Nanobody swaps against a HigB family toxin

The nanobody covered a patch of β-sheet, a neighbouring loop and helix, and the acidic C-terminal end of its target, a type II toxin-antitoxin system HigB family toxin from Persicobacter psychrovividus. Nothing was measured at the bench; all structures and binding effects were computed.

Target sequence: MVKTRNRIISDKVIREFLLKHPTAKHVFERWLFDAKRGIFKNFDDLQKTFRAPDKAGKNIVFNIGGNKYRLVADIRMTENRAIFYILFVGTHKAYDQIKAEEL

Starting nanobody sequence: QVQLVESGGGLVQAGGSLRLSCTASGRTSSILKMAWFRQAPGKEREFLATVWWSDGSTYYMDSVKGRFTISRDKGKNTVYLQMDSLKPEDTAVYYCTAFLVIDLLKRYWGQGTQVTVSS

Computed backbone of the complex, before any changes:
């Protein structure tokens, strides 16, 4: 059994998004699985696990579901784990209306 | 929820300095980070800088990097913006903002404080 090492604050944001976008369930569940279990000490570590994450100031932008969706997180990396503070979840079009570095 | 109150604005001559303060009250134990924005007449609101509440780390937009310094005092629930080498183009209403861990999708805003830089 693989134990989670990282924290996601908060899964509720993703669950509420999935109520409106049920076909996105499996891609977000994969993202959550990888985020909860990976070893992330820096941006390069994120790049090893996630496909093409981007920096937006201190925030990180994730492409989910072949660029259909965006997740923006403020990620704090301690010596033993990472904490993902989820600031935005939306479609690609919704993401075009925000400035992720300002989150 | 939190309430944010800015202070320290005023009239200053070009080349001068000014220090803004913003004090948070309410659910201040939940603050993740605080930031400064400004809005000049007829312009869109501009993001300036963020400070992470737990460790004091910072992020600055290039337009103010080197001239402005954001800092915080956790004991006073206060964020500061030290503004040096002020220019007439810095004239604006300055707003402090906060994100709280309990509701990261909502940004809280203060009422703003006016900074006027005369030539």
């Amino acid at each position: 059994m693989v134990k989670t090492r990282n924290r996601i604050i908060s899964d509720k944001v993703i669950r509420e998004f999935l109520l409106k976008h049920p076909t996105a369930k499996h891609v977000f569940e994969r993202w959550l699985f990888d985020a909860k279990r990976g070893i992330f000490k820096n941006f390069d570590d994120l790049q090893k696990t996630f496909r093409a994450p981007d920096k937006a100031g201190k925030n990180i932008v994730f492409n989910i579901g072949g660029n259909k969706y965006r997740l923006v997180a403020d990620i704090r990396m301690t010596e033993n784990r990472a904490i993902f503070y989820i600031l935005f979840v939306g479609t690609h079009k919704a993401y075009d209306q925000i400035k992720a570095e300002e989150l | 929820q939190v309430q944010l109150v800015e202070s320290g604005g005023g009239l200053v001559q070009a080349g001068g300095s000014l220090r803004l303060s913003c004090t948070a009250s309410g659910r201040t134990s939940s603050i993740l980070k605080m930031a400064w924005f400004r809005q000049a007449p007829g312009k869109e609101r501009e993001f300036l800088a963020t400070v992470w509440w737990s460790d004091g780390s910072t992020y600055y937009m290039d337009s103010v990097k080197g001239r402005f310094t954001i800092s915080r005092d956790k004991g006073k629930n206060t964020v500061y913006l030290q503004m040096d080498s002020l220019k007439p183009e810095d004239t604006a209403v300055y707003y402090c903002t906060a994100f709280l861990v309990i509701d990261l999708l909502k940004r809280y805003w203060g009422q703003g404080t006016q900074v006027t830089v005369s030539s």

Residues were numbered sequentially along each chain, without an antibody numbering scheme. Each candidate was made from, and compared with, the working design, meaning the best design up to that point.

Candidate 1. T58P replaced the binder's Thr58, a CDR2 residue that only grazed target Lys58. The predicted effect on binding was a reduction, and the swap was dropped. Pro58 made the same marginal contact, so the contacts did not explain the loss. Proline lacks an amide hydrogen and restricts the backbone, which may have suited this stretch poorly.

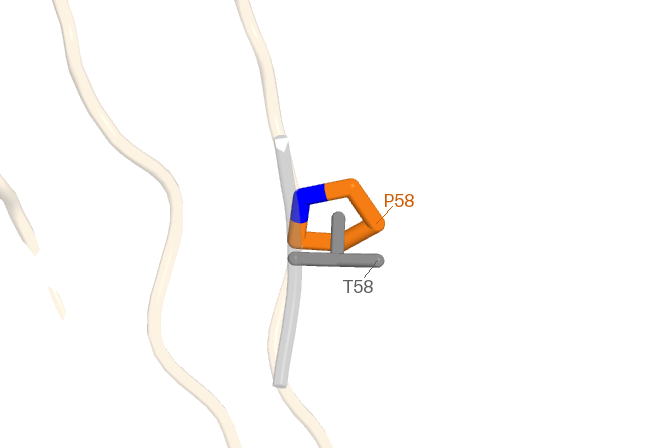
The T58P swap, with the old side chain in gray and the new in orange; target residues, blue in close-ups, were too distant to be drawn here. Here and below, any dashes link polar atoms that lie close in one sampled model; the text goes by what most predictions agree on, which may be fewer bonds.

Candidate 2. S57F put phenylalanine in place of CDR2 Ser57, which hydrogen-bonded to target Arg76. This binder was predicted to be far looser than the working design and was set aside. No reliable bound arrangement emerged. Phenylalanine could not supply the hydroxyl's hydrogen bond, and its ring may have crowded the site.

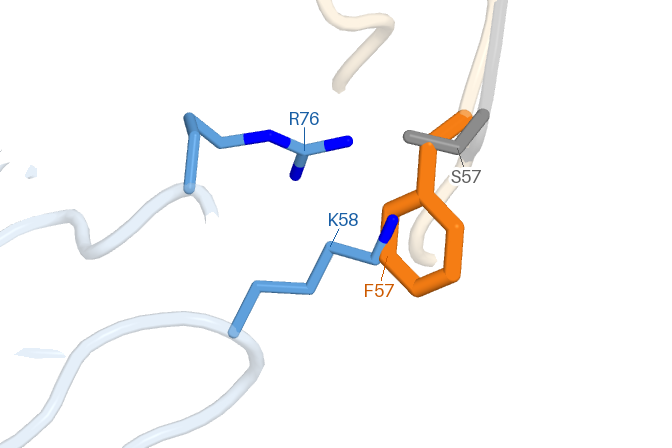
S57F laid onto the earlier design's pose, beside target Lys58 and Arg76.

Candidate 3. K33F changed CDR1 Lys33, which formed a salt bridge with target Asp74 and hydrogen bonds to target Asn59 and the Leu103 backbone. Modelling suggested that the binder lost a great deal of affinity, and lysine stayed. The variant could not be placed on the target with any certainty. A likely cause was the removal of an amino group that had served all of those polar partners.

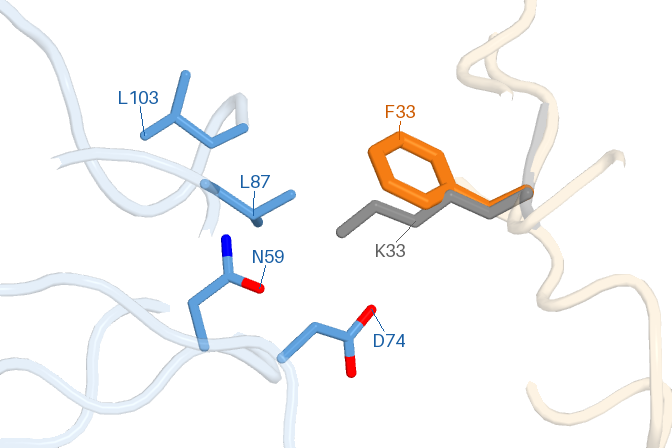
K33F laid onto the earlier design's pose, among target Asn59, Asp74, Leu87 and Leu103.

Candidate 4. F99R exchanged CDR3 Phe99, which rested against target Leu103, for arginine. The computed verdict was an improved binder, and it became the working design. Arg99 kept the Leu103 contact, while binder Val101 gained one with target Ile9. Arginine's long stem probably preserved the packing while its positive tip suited the target's acidic end, although no salt bridge was seen.

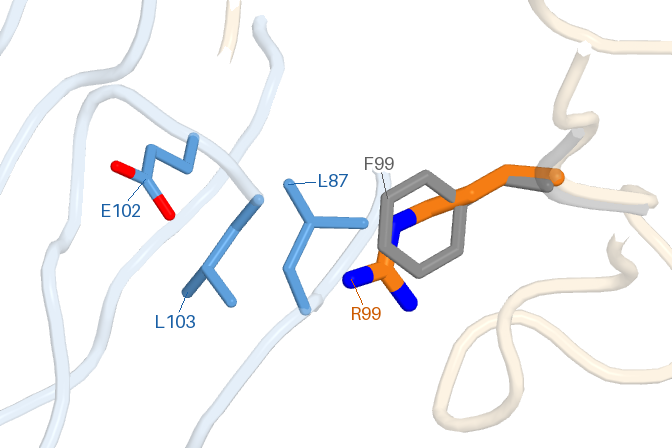
F99R with target Leu87, Glu102 and Leu103.

Candidate 5. L105Y altered CDR3 Leu105, which lay against target Val13 and Leu87. Its predicted affinity came out behind that of the working design, so leucine was kept. Tyr105 touched Val13 but lost Leu87. In CDR2, Ser57 lost its bond to target Arg76, and Thr58 and Tyr59 lost their hold on target Lys58. The ring may have fitted this hydrophobic patch poorly and shifted the binder.

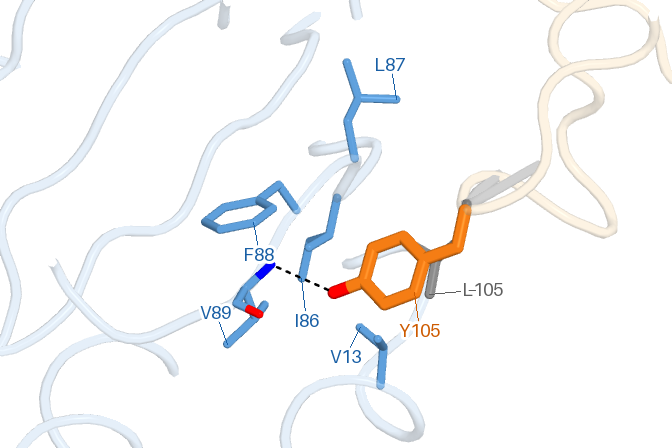
L105Y with target Val13, Ile86, Leu87, Phe88 and Val89.

Candidate 6. D55P and R99W replaced binder Asp55, salt-bridged from CDR2 to target Arg76, and binder Arg99, which contacted target Leu103. Their modelled effect was a large reduction in binding, and neither was kept. No trustworthy contacts could be read. The lost charge pair, a stiffened loop or the bulky indole could each have contributed.

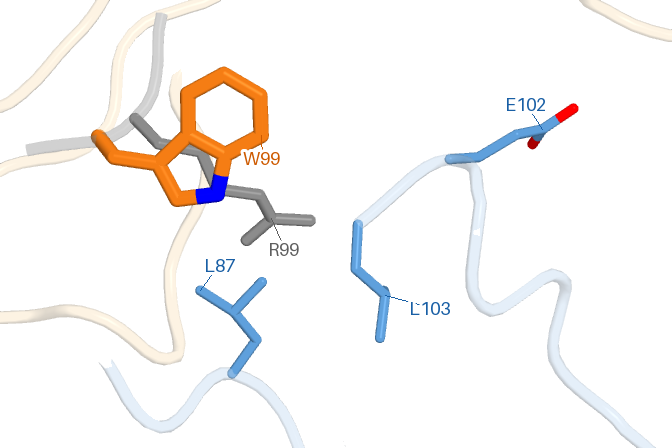
The R99W swap beside target Leu87, Glu102 and Leu103.

Candidate 7. S57Y and R107H changed binder Ser57, hydrogen-bonded to target Arg76, and CDR3 Arg107, hydrogen-bonded to the backbone of target Glu102. The prediction was a much looser binder, and the pair was discarded. Its position on the target was uncertain. Tyrosine may have been too large for the first bond and histidine too short for the second, but their effects were not separated.

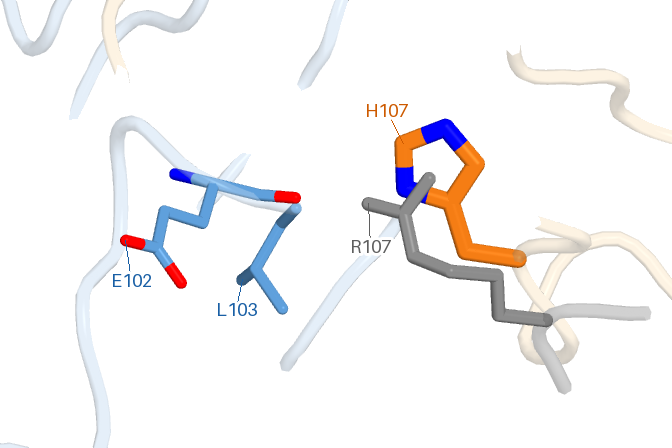
The R107H swap beside target Glu102 and Leu103.

Candidate 8. K33Q and R99V replaced binder Lys33, the partner of target Asn59, Asp74 and Leu103, and binder Arg99, which also met Leu103. In the model the binder lost much of its affinity, and the working design stood. No dependable complex was obtained. Removing two positive charges near acidic target groups was a plausible cause, though neither swap could be blamed alone.

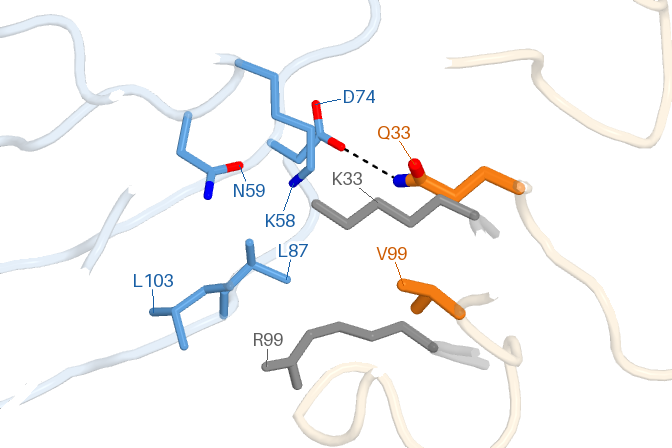
K33Q and R99V with target Lys58, Asn59, Asp74, Leu87 and Leu103.

Candidate 9. R99I put isoleucine where binder Arg99 leaned on target Leu103. The predicted verdict was an impaired binder, so arginine remained. Ile99 scarcely reached Leu103. Binder Ser54 gained a hydrogen bond to target Arg76, but binder Trp52 and Asp55 lost their contacts with it, and binder Lys33 lost its bond to target Asn59. Since phenylalanine had also trailed arginine, this site seemed to favor reach and positive charge over hydrophobicity alone.

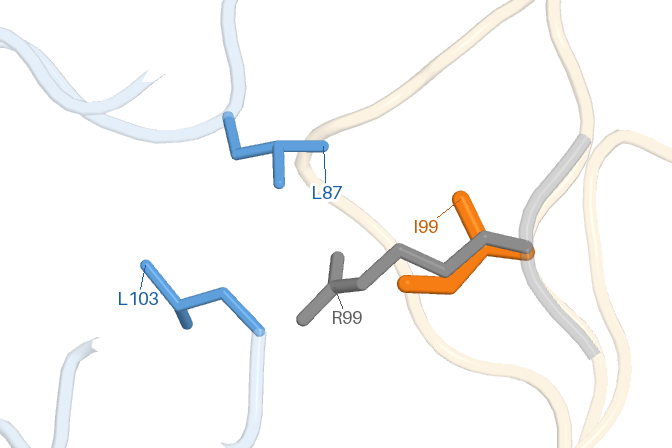
R99I with target Leu87 and Leu103.

Candidate 10. W52F and R99N were made together. In the working design, CDR2 Trp52 lay against target Lys58, Asp74 and Arg76 and hydrogen-bonded to Asp74, while binder Arg99 touched target Leu103. The computed effect was a steep reduction in binding, and both swaps were dropped. The model gave no clear binding mode. Phenylalanine lacked the indole's hydrogen-bond donor and asparagine lacked arginine's length and charge; either might have mattered.

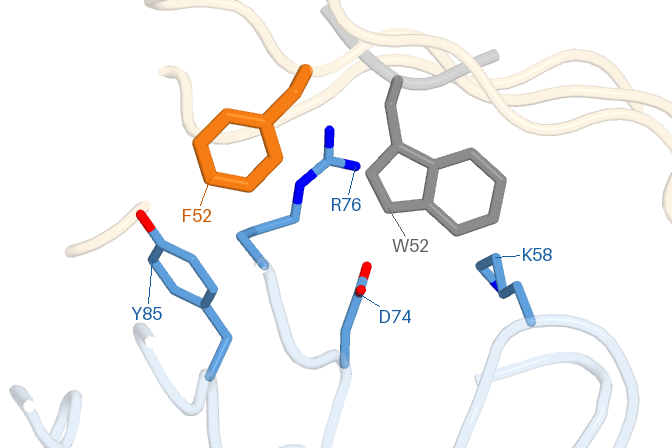
The W52F swap among target Lys58, Asp74, Arg76 and Tyr85.

Candidate 11. S57T and T58F changed neighbours in CDR2, where Ser57 hydrogen-bonded to target Arg76 and the Thr58 backbone now bonded to target Lys58. This binder was expected to be far looser than the working design and was not kept. Thr57 retained the Arg76 bond, but Phe58 only brushed Lys58, and binder Val101 lost target Ile9. The missing backbone bond may have contributed, though these modest changes hardly explained so large a drop.

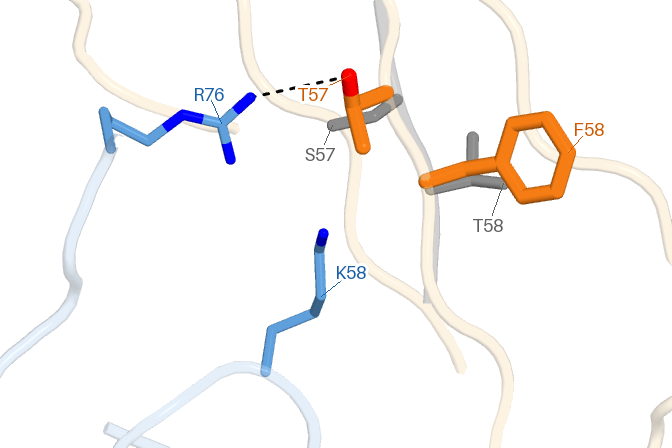
S57T and T58F with target Lys58 and Arg76.

Candidate 12. L32D introduced aspartate at CDR1 Leu32, which sat against target Tyr85. Modelling pointed to a large loss of affinity, and leucine stayed. The new contacts could not be established. A short, charged side chain was probably a poor substitute against an aromatic ring, particularly with the target's negative Asp74 nearby.

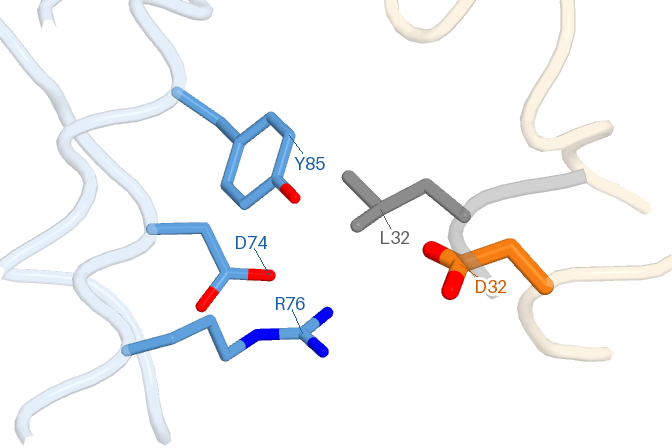
L32D with target Asp74, Arg76 and Tyr85.

Candidate 13. K33I and R107Y replaced binder Lys33, with its polar links to target Asn59, Asp74 and Leu103, and binder Arg107, bonded to the target's Glu102 backbone. The modelled verdict was a severely impaired binder, and it was set aside. No convincing placement was found. The result fitted a need for lysine at position 33, as K33F had suggested, but left the share of R107Y unknown.

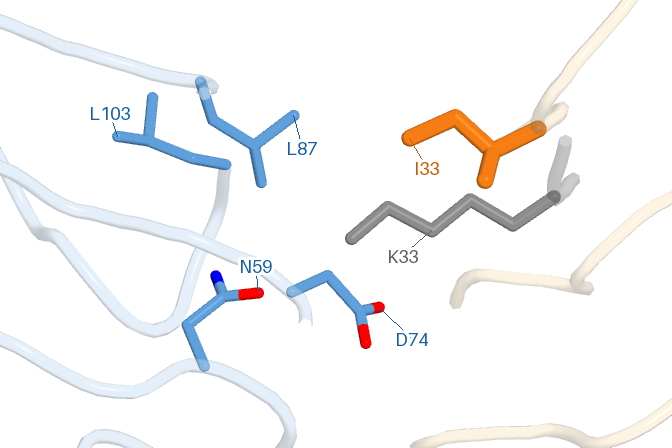
The K33I swap among target Asn59, Asp74, Leu87 and Leu103.

Candidate 14. L105W placed tryptophan at binder Leu105, the contact for target Val13 and Leu87. Its computed affinity fell behind that of the working design, which was retained. Trp105 kept only Val13; binder Lys33 also lost its bond to target Asn59, and binder Val101 parted from target Ile9. Both aromatic replacements had given up Leu87, suggesting that the smaller leucine fitted this space better.

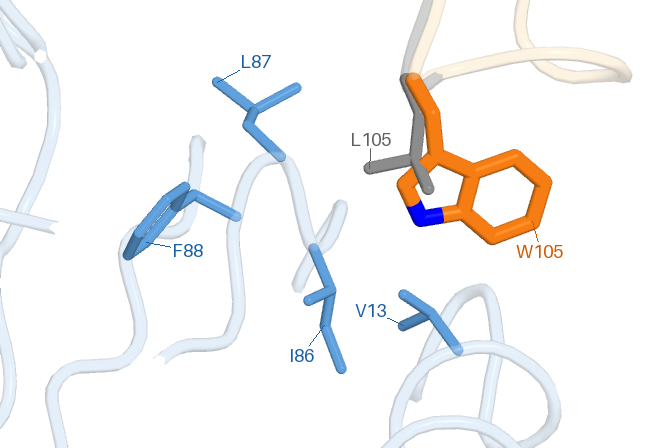
L105W with target Val13, Ile86, Leu87 and Phe88.

Candidate 15. L32I exchanged binder Leu32, next to target Tyr85, for its isomer. The predicted effect was a large reduction in binding, and the swap was rejected. Ile32 still contacted Tyr85, as binder Trp52 now did too. Target Lys58 gained a hydrogen bond from binder Ser57 and lost the one with the binder's Thr58 backbone. These contacts did not account for the size of the loss; branching closer to the backbone may have disturbed CDR1.

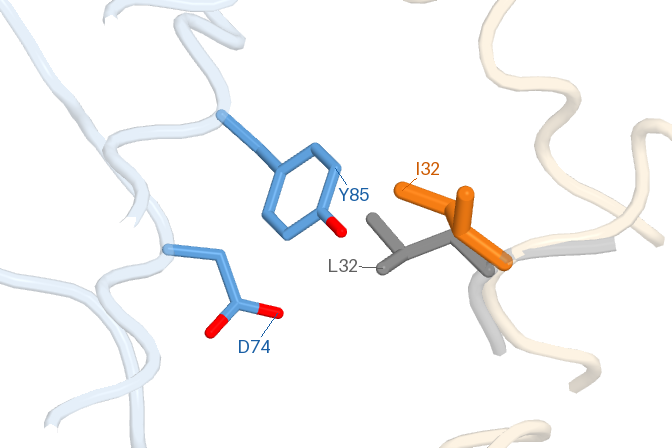
L32I with target Asp74 and Tyr85.

Candidate 16. L32T and Y59H changed binder Leu32, against target Tyr85, and CDR2 Tyr59, which covered the target loop at Gly57 and Lys58. The binder was modelled as much looser, and neither swap was carried forward. Its bound orientation remained unresolved. Threonine branches near the backbone as isoleucine does and may have shared its difficulty, but histidine's smaller ring could also have cost packing.

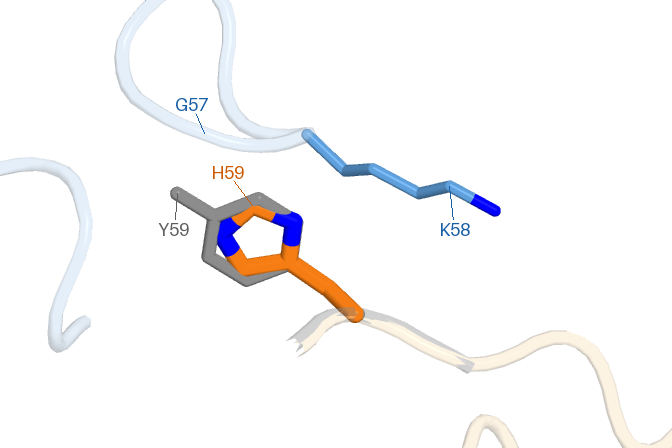
Y59H laid onto the earlier design's pose, beside target Gly57 and Lys58.

Candidate 17. W52N and L104P replaced binder Trp52, which contacted target Lys58, Asp74 and Arg76, and CDR3 Leu104, which lay on target Ile9, Tyr85 and Leu87. Modelling suggested that the binder gained affinity, and both swaps entered the working design. Asn52 hydrogen-bonded to Arg76, and Pro104 kept Ile9 and Tyr85 but not Leu87. Target Arg76 left binder Asp55 and Ser57, instead resting against binder Leu32 and bonding to its backbone. Binder Ser57 bonded to target Lys58, while the binder's Thr58 backbone let go of it. The smaller asparagine may have let Arg76 settle against CDR1, and proline may have steadied CDR3, but neither swap was tested alone.

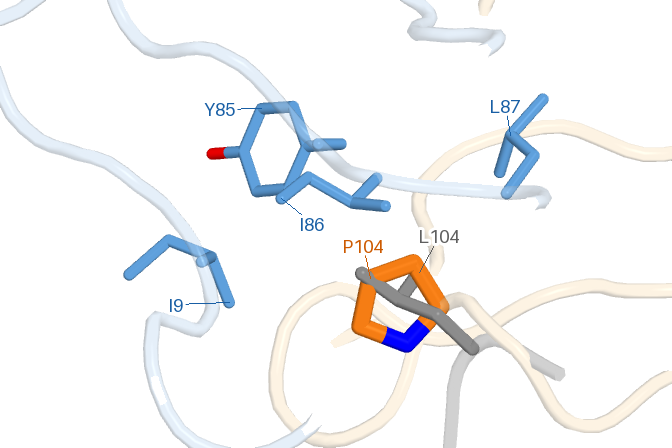
The L104P swap beside target Ile9, Tyr85, Ile86 and Leu87.

The best design overall was candidate 17, carrying W52N, F99R and L104P. It was predicted to bind far better than the starting nanobody, and its modelled interface was well defined.

Final nanobody sequence: QVQLVESGGGLVQAGGSLRLSCTASGRTSSILKMAWFRQAPGKEREFLATVNWSDGSTYYMDSVKGRFTISRDKGKNTVYLQMDSLKPEDTAVYYCTARLVIDPLKRYWGQGTQVTVSS

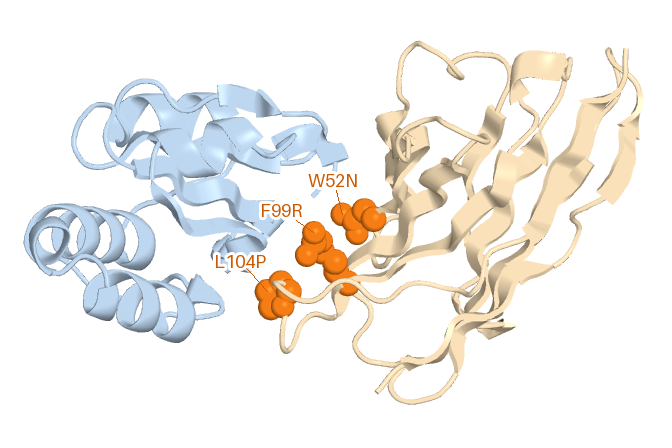
The whole final complex, with the target in pale blue, the binder in pale orange and the side chains changed by W52N, F99R and L104P as orange spheres.

The predictions favored long, positive binder side chains facing the target's Asp74 and C-terminal end. Lys33 linked target Asn59, Asp74 and Leu103, Arg99 lay against target Leu87 and Leu103, and Arg107, never changed alone, bonded to the backbone of target Glu102, a residue also touched by framework Phe47. On the hydrophobic patch they favored moderately sized aliphatic residues: Leu32 and Val101 on target Tyr85, Pro104 on target Ile9 and Tyr85, and Leu105 on target Val13 and Leu87. In CDR2, the preferred arrangement had small polar residues, Asn52 and Ser57, bonding to target Arg76 and Lys58 respectively, with Tyr59 over the target loop. Asn52 and Pro104 were supported only as a pair.

The binder changes that the predictions argued against were uncharged replacements for Lys33 or Arg99, aromatic rings at positions 57 and 105, proline at 58, and replacing Leu32, even with isoleucine.